Student: The target is the DRBM domain-containing protein from Exidia glandulosa HHB12029.

Target sequence: MATLTTSGTDNVGCVQRLNNYYQDKRIDVTKIKYVVTSNANDSAHTATLTLENYNPVKTYTGNGASKRAAREEAAKKALTALGVSTTST

Starting minibinder: YMSDIDYIRILINEFLNIYQDFLDYLDDNDKDDDDTQQKKENLLTKLQNLTTKIETIIDTLPGDKSDDFKYLKRTYRKLKSRFEDVLIERLA

Backbone model:
């Protein structure tokens, strides 16, 4: 297996990047909480991401056509606020 | 060669991803069709298999006192506890 290819940056979404950020800093990853609410016909979803390790807690929201897409948007906002790049370069 | 610590990290990341999908299916439990029930049972089986794999590796590393290993053990134990609480609260 090639050791020069990162597994955490090029092909992973923002949810996984947030998990990696927490693990790299040895912050309790169980403090990352997602709650998704959906509209009546399941065509739109809102994810509320709470980072419970902060006082006061940090809360971010994302919207998407799927629950996973909504969580990805919320995680992207959290990474941006933490100063972590959310774009590949 | 991947170390056992790197392997635990990979398994925990996989657990986190599947666990979120499992919670999504639990929140959708007003869908009683066979397909939804099958997907729930498949996800539960995957989570149980992951706990077995992680615990096997943890049990074979006696005396490892690295900060990475301590962090991963603590992280896993918290995740397992939450998983068990969800089983009691949502499937009991």
């Amino acid at each position: 297996m090639a050791t020069l290819t990162t597994s955490g940056t090029d092909n992973v979404g923002c949810v996984q990047r947030l998990n990696n950020y927490y693990q790299d800093k040895r912050i309790d990853v169980t403090k990352i909480k997602y709650v998704v609410t959906s509209n009546a016909n399941d065509s739109a979803h809102t994810a509320t991401l709470t980072l419970e390790n902060y006082n006061p807690v940090k809360t971010y929201t994302g919207n998407g056509a799927s629950k996973r897409a909504a969580r990805e948007e919320a995680a992207k906002k959290a990474l941006t606020a933490l100063g972590v790049s959310t774009t590949s370069t | 060669y991947m170390s056992d610590i790197d392997y635990i990290r990979i398994l925990i990341n996989e657990f986190l991803n599947i666990y979120q999908d499992f919670l999504d299916y639990l929140d959708d439990n007003d869908k009683d069709d066979d397909d939804t029930q099958q997907k729930k049972e498949n996800l539960l089986t995957k989570l149980q298999n992951l706990t077995t794999k992680i615990e096997t590796i943890i049990d074979t590393l006696p005396g490892d006192k690295s900060d990475d290993f301590k962090y991963l053990k603590r992280t896993y134990r918290k995740l397992k506890s939450r998983f068990e609480d969800v089983l009691i609260e949502r499937l009991a």

Tutor: All structures and binding effects here are predicted; none are measured.

Student: The binder's Q20, in helix 1, packs on the target's R71. Does Q20H reduce the binder's hold?

Tutor: Yes, the predicted hold is reduced. H20 rests against the target's Y34 instead. A rigid ring may suit this spot less than glutamine's flexible amide. The starting sequence remains the working design.

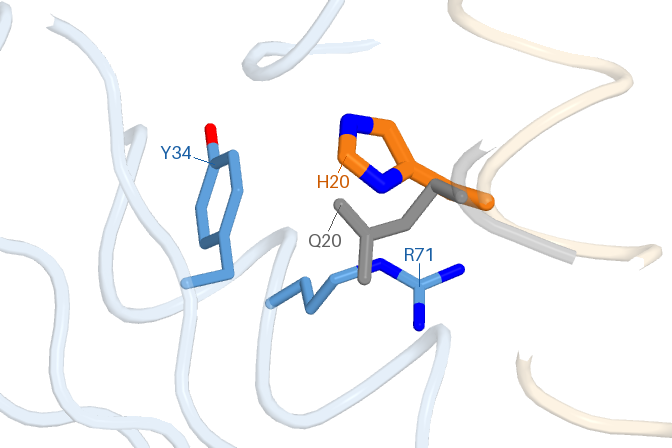
Q20H near the target's Y34 and R71, with the old side chain gray, the new one orange and target residues blue. Each close-up shows one of several predicted models, with close polar atoms joined by dashes; the text goes by what most predictions agree on, which may be fewer bonds.

Student: In helix 3, Y71 lies against the target's Q23, R26 and I27, and hydrogen-bonds to the I27 backbone. Is binding worse or better with Y71W?

Tutor: Worse, most likely. W71 keeps R26 and I27 but loses Q23 and the hydrogen bond, although the binder's L79 gains contact with the target's V29. Tyrosine's hydroxyl probably reaches a backbone partner that the bulkier indole cannot. Y71 stays.

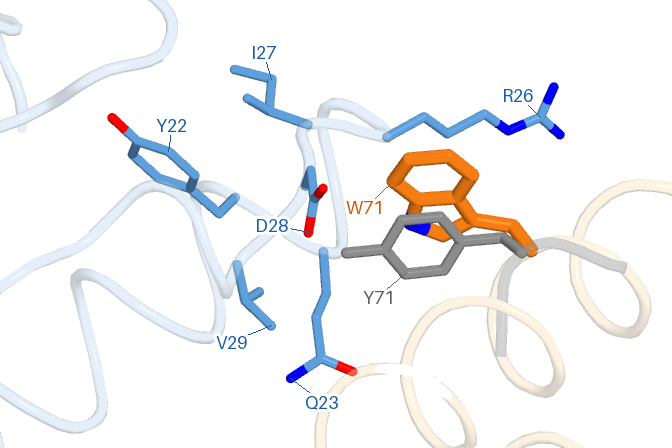
Y71W beside the target's Q23, R26 and I27.

Student: Back in helix 1, Q20 touches the target's R71, and D21 forms salt bridges with R68 and R71. D67, in helix 3, grazes the target's R26. Does a design with Q20S, D21N and D67T bind less or more avidly?

Tutor: Less avidly, by prediction, so it is dropped. S20 hardly reaches R71, N21 has only a hydrogen bond to R68, and T67 has no lasting contact. The binder's D24 also stops packing on the target's K67. Less reach and less negative charge near the arginines could both matter, but no mutation is isolated.

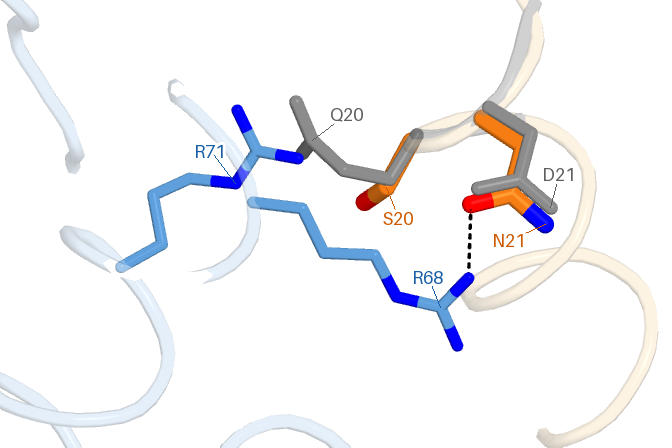
Q20S and D21N near the target's R68 and R71, with the old binder overlaid on the new pose.

Student: N13, in helix 1, packs on the target's Q16 and hydrogen-bonds to Q23. What's the binding outcome of N13T?

Tutor: A predicted reduction, so N13 stays. T13 keeps both contacts, which leaves the result unexplained locally. Elsewhere, the binder's D28 gains packing on the target's K67, while Q20 loses the target's R71. Threonine's branched side chain may sit poorly in the helix.

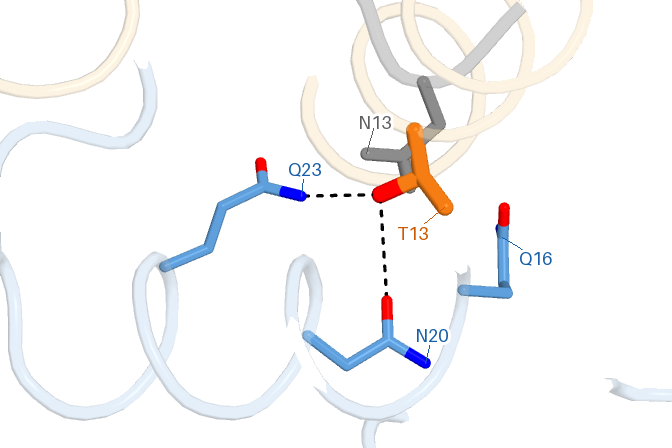
N13T among the target's Q16, N20 and Q23.

Student: The binder's D24, also in helix 1, packs on the target's K67 and pairs with R71. Q20 touches that arginine too, and D67 brushes the target's R26. Claim: a design with Q20W, D24Y and D67Q binds about as well as the working design. True or false?

Tutor: False; it is predicted to bind worse and is set aside. No reliable pose emerges, so its contacts are unknown. Two large aromatics and fewer acids plausibly fit this basic patch badly, but the blame can't be divided.

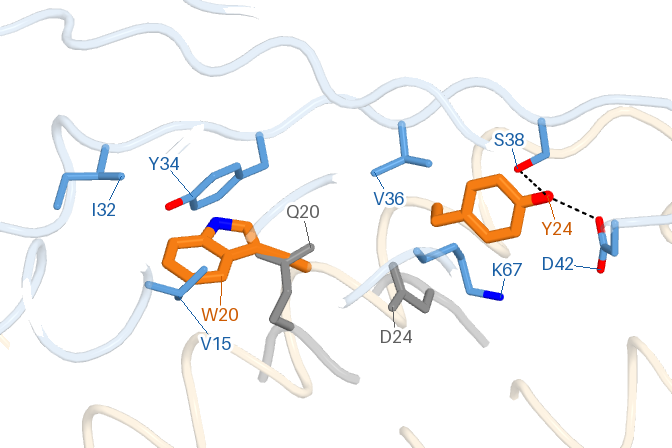
Q20W and D24Y, shown with target residues including Y34, V36 and K67.

Student: R9, in helix 1, only just reaches the target's Q23. Should I worry that R9H might wreck binding?

Tutor: No, it seems to leave predicted binding alone. H9 packs on Q23 and hydrogen-bonds to it, yet these additions bring no clear benefit. We keep R9.

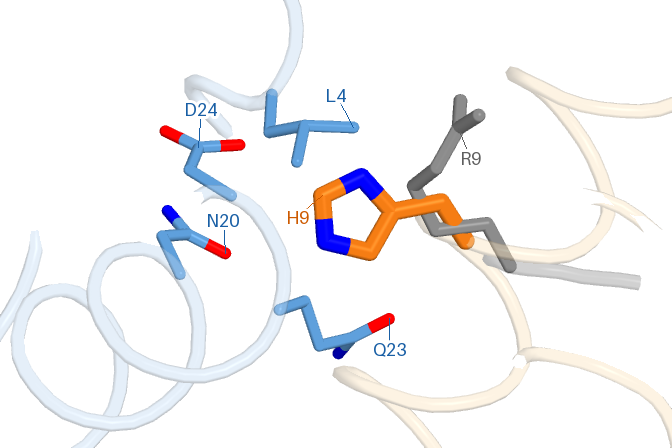
R9H near the target's N20, Q23 and D24.

Student: L79, in helix 3, rests on the target's T30. Does L79E loosen the hold?

Tutor: Yes, the predicted hold is greatly reduced, and the binder has no dependable placement. Putting a carboxylate where leucine covers T30, next to the target's nonpolar V29, probably costs hydration without supplying a partner charge. L79 stays.

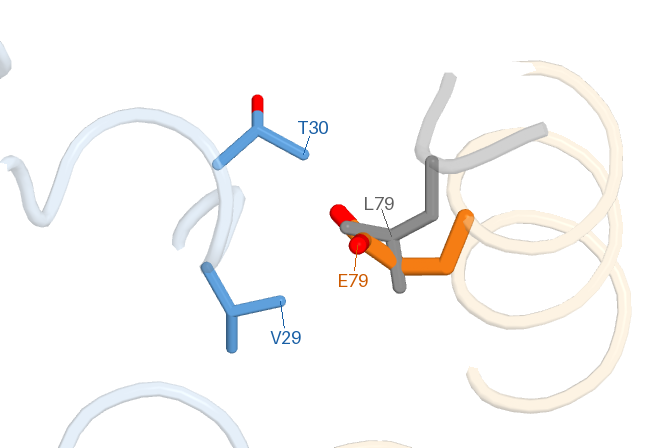
L79E beside the target's V29 and T30.

Student: N13 contacts the target's Q16 and Q23, and L79 contacts its T30. The binder's D28, in helix 1, forms a salt bridge with the target's K67. Is binding worse or better with N13D, D28F and L79V?

Tutor: Worse, most likely, so none is kept. D13 retains its partners and adds a backbone hydrogen bond with Q16, and the binder's R9 pairs with the target's D24. But F28 gives up the K67 bridge and merely skims the target's D42, while V79 scarcely reaches V29 and T30. Either loss could outweigh the gains.

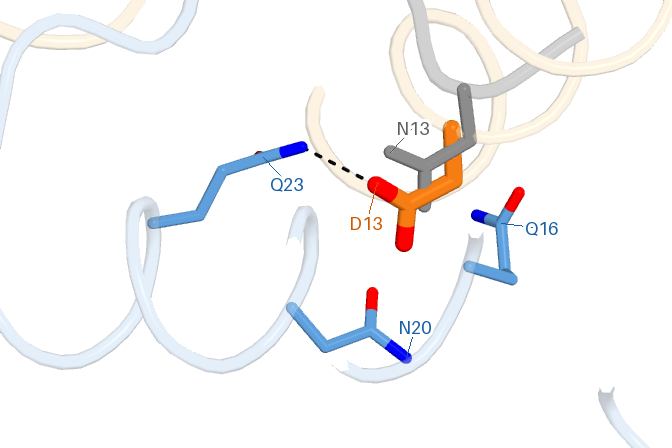
N13D among the target's Q16, N20 and Q23.

Student: Returning to R9 and its faint contact with the target's Q23, does the R9K design bind less or more avidly?

Tutor: More avidly, the predictions say, and it becomes the working design. K9 is just as marginal against Q23, but the binder's N17 now hydrogen-bonds to the target's R68. Helix 1 may settle a little differently; the contacts at position 9 don't explain the gain.

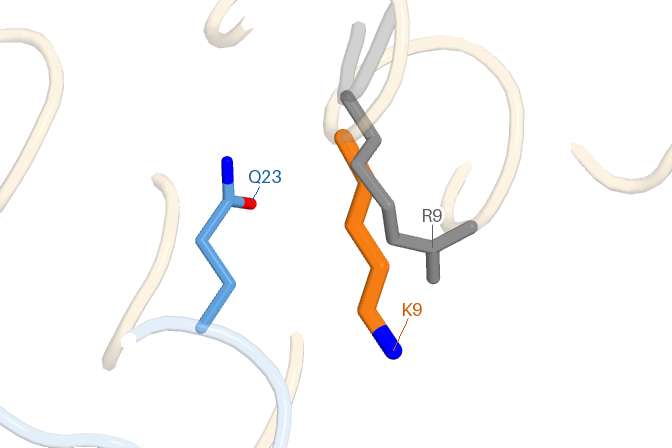
R9K beside the target's Q23.

Student: So N17 now bonds to the target's R68, and the binder's D24 meets K67 and R71. D59, in helix 2, has no regular target contact. What's the outcome of N17D, D24E and D59I?

Tutor: A predicted improvement, and all three enter the working design. D17 forms a salt bridge with R68. The longer E24 keeps its contacts and adds packing on R71, and the binder's D21 regains its bridge to that arginine. I59 remains off the interface. Acids with better access to the basic patch are a plausible cause, though no single mutation can take the credit.

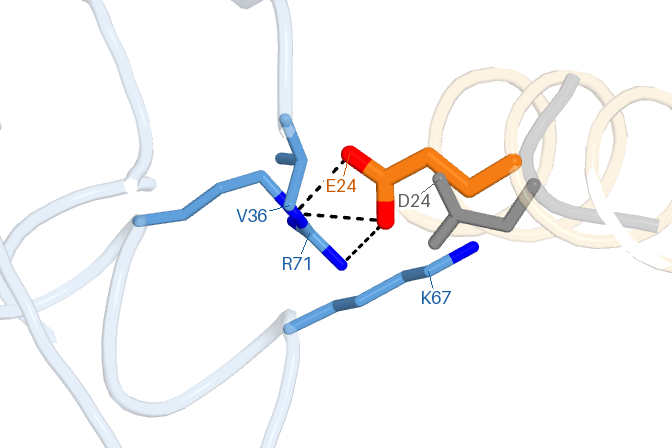
D24E near the target's V36, K67 and R71.

Student: D21 pairs with the target's R68 and R71. Claim: the D21E design and the working design bind about equally. True or false?

Tutor: True, about equally in the predictions, so D21 stays. Surprisingly, E21 holds no persistent target contact. Perhaps the binder's D17 and E24 already satisfy those arginines, or the retained charge helps from a distance.

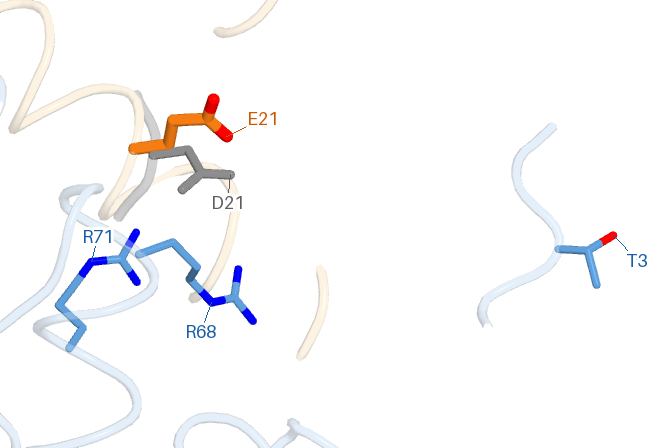
D21E with the target's T3, R68 and R71.

Student: E24 engages the target's K67 and R71. In helix 3, D68 pairs with the target's R26, and Y71 covers Q23, R26 and I27. Should I worry about combining E24M, D68Y and Y71M?

Tutor: Yes, binding is predicted to worsen sharply, and the design is discarded. It has no trustworthy pose. The mutations remove the groups behind two salt bridges and the hydrogen bond to the I27 backbone, so both contacting helices probably suffer, in unknown shares.

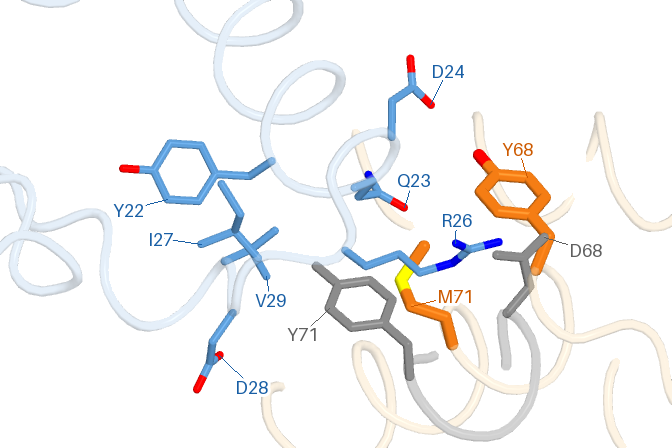
D68Y and Y71M near the target's Q23, R26 and I27.

Student: I18, in helix 1, makes no consistent contact with the target. Does I18L reduce the hold?

Tutor: No, the predicted hold is essentially unaffected. L18 doesn't engage the target either, as might be expected for a conservative swap outside the contact surface. We keep I18.

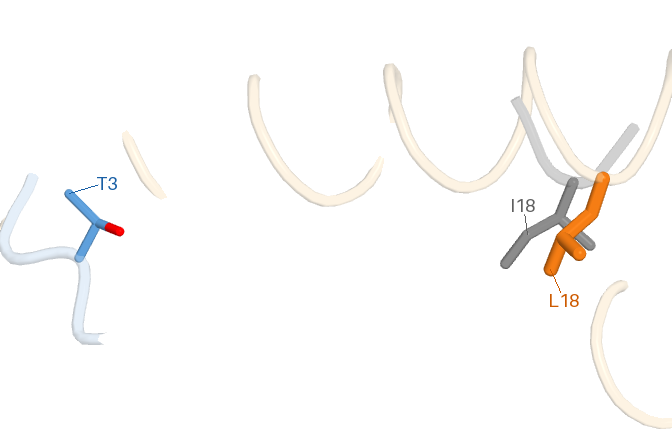
I18L with the target's T3.

Student: In helix 3, L72 lightly touches the target's Q23, while Y76 and L87 have no stable target contacts. Is binding worse or better with L72Y, Y76H and L87V?

Tutor: Better, most likely, and this becomes the working design. Y72 packs on Q23 and hydrogen-bonds to it, which leucine's side chain cannot do. H76 and V87 stay out of contact. The binder's K9 gains packing on the target's N20, while D67 loses it on R26. Y72 is the obvious candidate, but it is never tried alone.

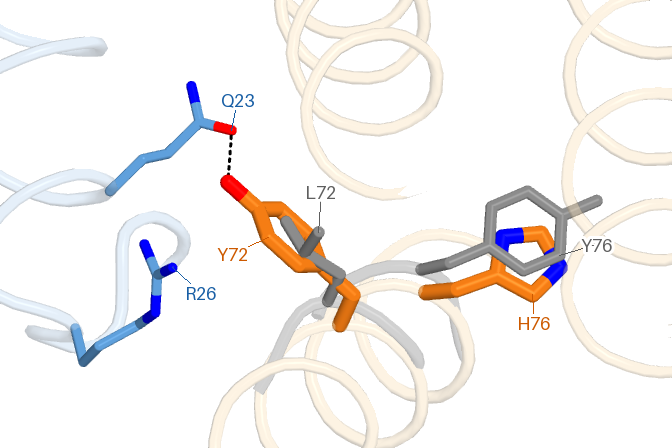
L72Y and Y76H with the target's Q23 and R26.

Student: K78, in helix 3, forms a salt bridge with the target's D28 and leans on T30. Does the K78R design bind less or more avidly?

Tutor: About equally avidly, by prediction. R78 preserves the bridge and packs on D28 instead of T30. The positive charge seems to matter more than its exact shape. K78 stays.

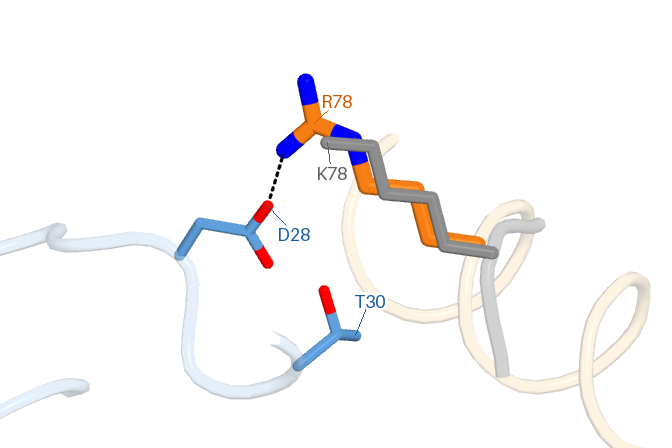
K78R beside the target's D28 and T30.

Student: In the working design, Q20 now hydrogen-bonds to the backbone of the target's Y34 and packs on Y34 and R71. What's the outcome of Q20H in this setting?

Tutor: A large predicted reduction, so Q20 stays. H20 still touches both residues, but the backbone hydrogen bond is gone. The binder's E24 loses its packing on the target's V36 and R71, though N13 gains some on Q16. Histidine loses in both settings, here perhaps more because there is a hydrogen bond to forfeit and a neighbor to disturb.

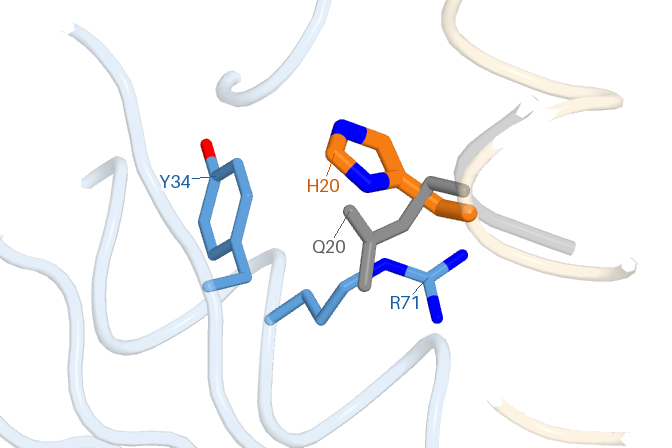
Q20H in the updated binder, beside the target's Y34 and R71.

Student: Q20 and K78 have those same contacts. E24 packs on the target's V36, K67 and R71, with a backbone hydrogen bond to K67 and a salt bridge to R71. Claim: Q20R, E24L and K78R together leave binding about equal. True or false?

Tutor: False; the design is predicted to bind far worse and is dropped. R20 touches Y34 but hydrogen-bonds to the target's N19 instead. L24 keeps only the packing on V36 and K67, so neither residue engages R71. R78 still pairs with the target's D28. Since K78R alone is neutral, suspicion falls on the other two, which make the binder more positive opposite a basic patch.

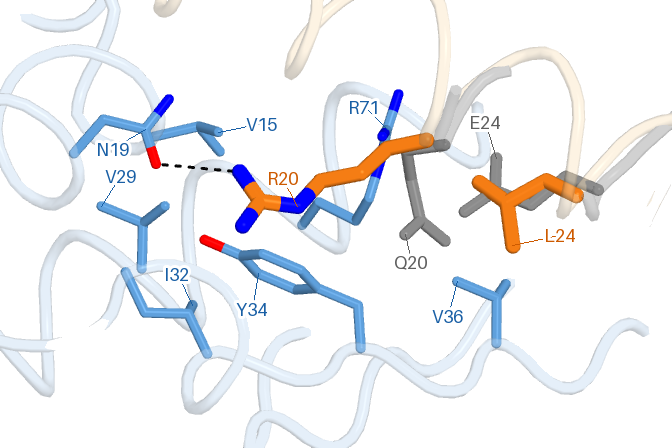
Q20R and E24L with target residues including N19, Y34, V36 and R71.

Student: Which design is best overall?

Tutor: The working design, carrying R9K, N17D, D24E, D59I, L72Y, Y76H and L87V. It is predicted to bind far better than the start, with a confidently modelled interface.

Final sequence: YMSDIDYIKILINEFLDIYQDFLEYLDDNDKDDDDTQQKKENLLTKLQNLTTKIETIIITLPGDKSDDFKYYKRTHRKLKSRFEDVVIERLA

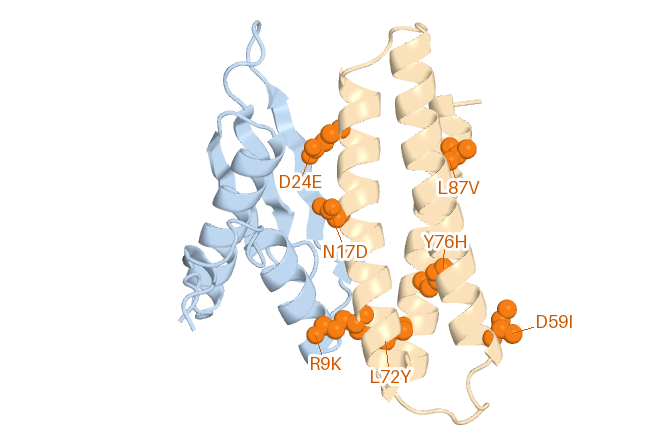
The final complex, with the target pale blue, the binder pale orange and side chains that differ from the start as orange spheres.

Student: What does this target want from a binder?

Tutor: The predictions favor an acidic face on helix 1, with the binder's D17, D21, E24 and D28 meeting the target's K67, R68 and R71. Position 21 also tolerates glutamate. They favor glutamine at 20, reaching the target's Y34 backbone, asparagine at 13, bonding to its N20 and Q23, and lysine at 9, near its N20 and D24. The binder's I12 and L16 add nonpolar packing, though neither is varied.

On helix 3, they favor an acid at 68 for the target's R26, and tyrosines at 71 and 72 for its I27 backbone and Q23. Position 78 suits a positive charge for the target's D28, while L79 and R82 cover its T30.

They disfavor histidine at 20, threonine at 13, tryptophan at 71 and an acid at 79. Replacing the acids at 24, 28 or 68 with hydrophobic or aromatic residues also looks unwise, although that evidence comes only from combined mutations.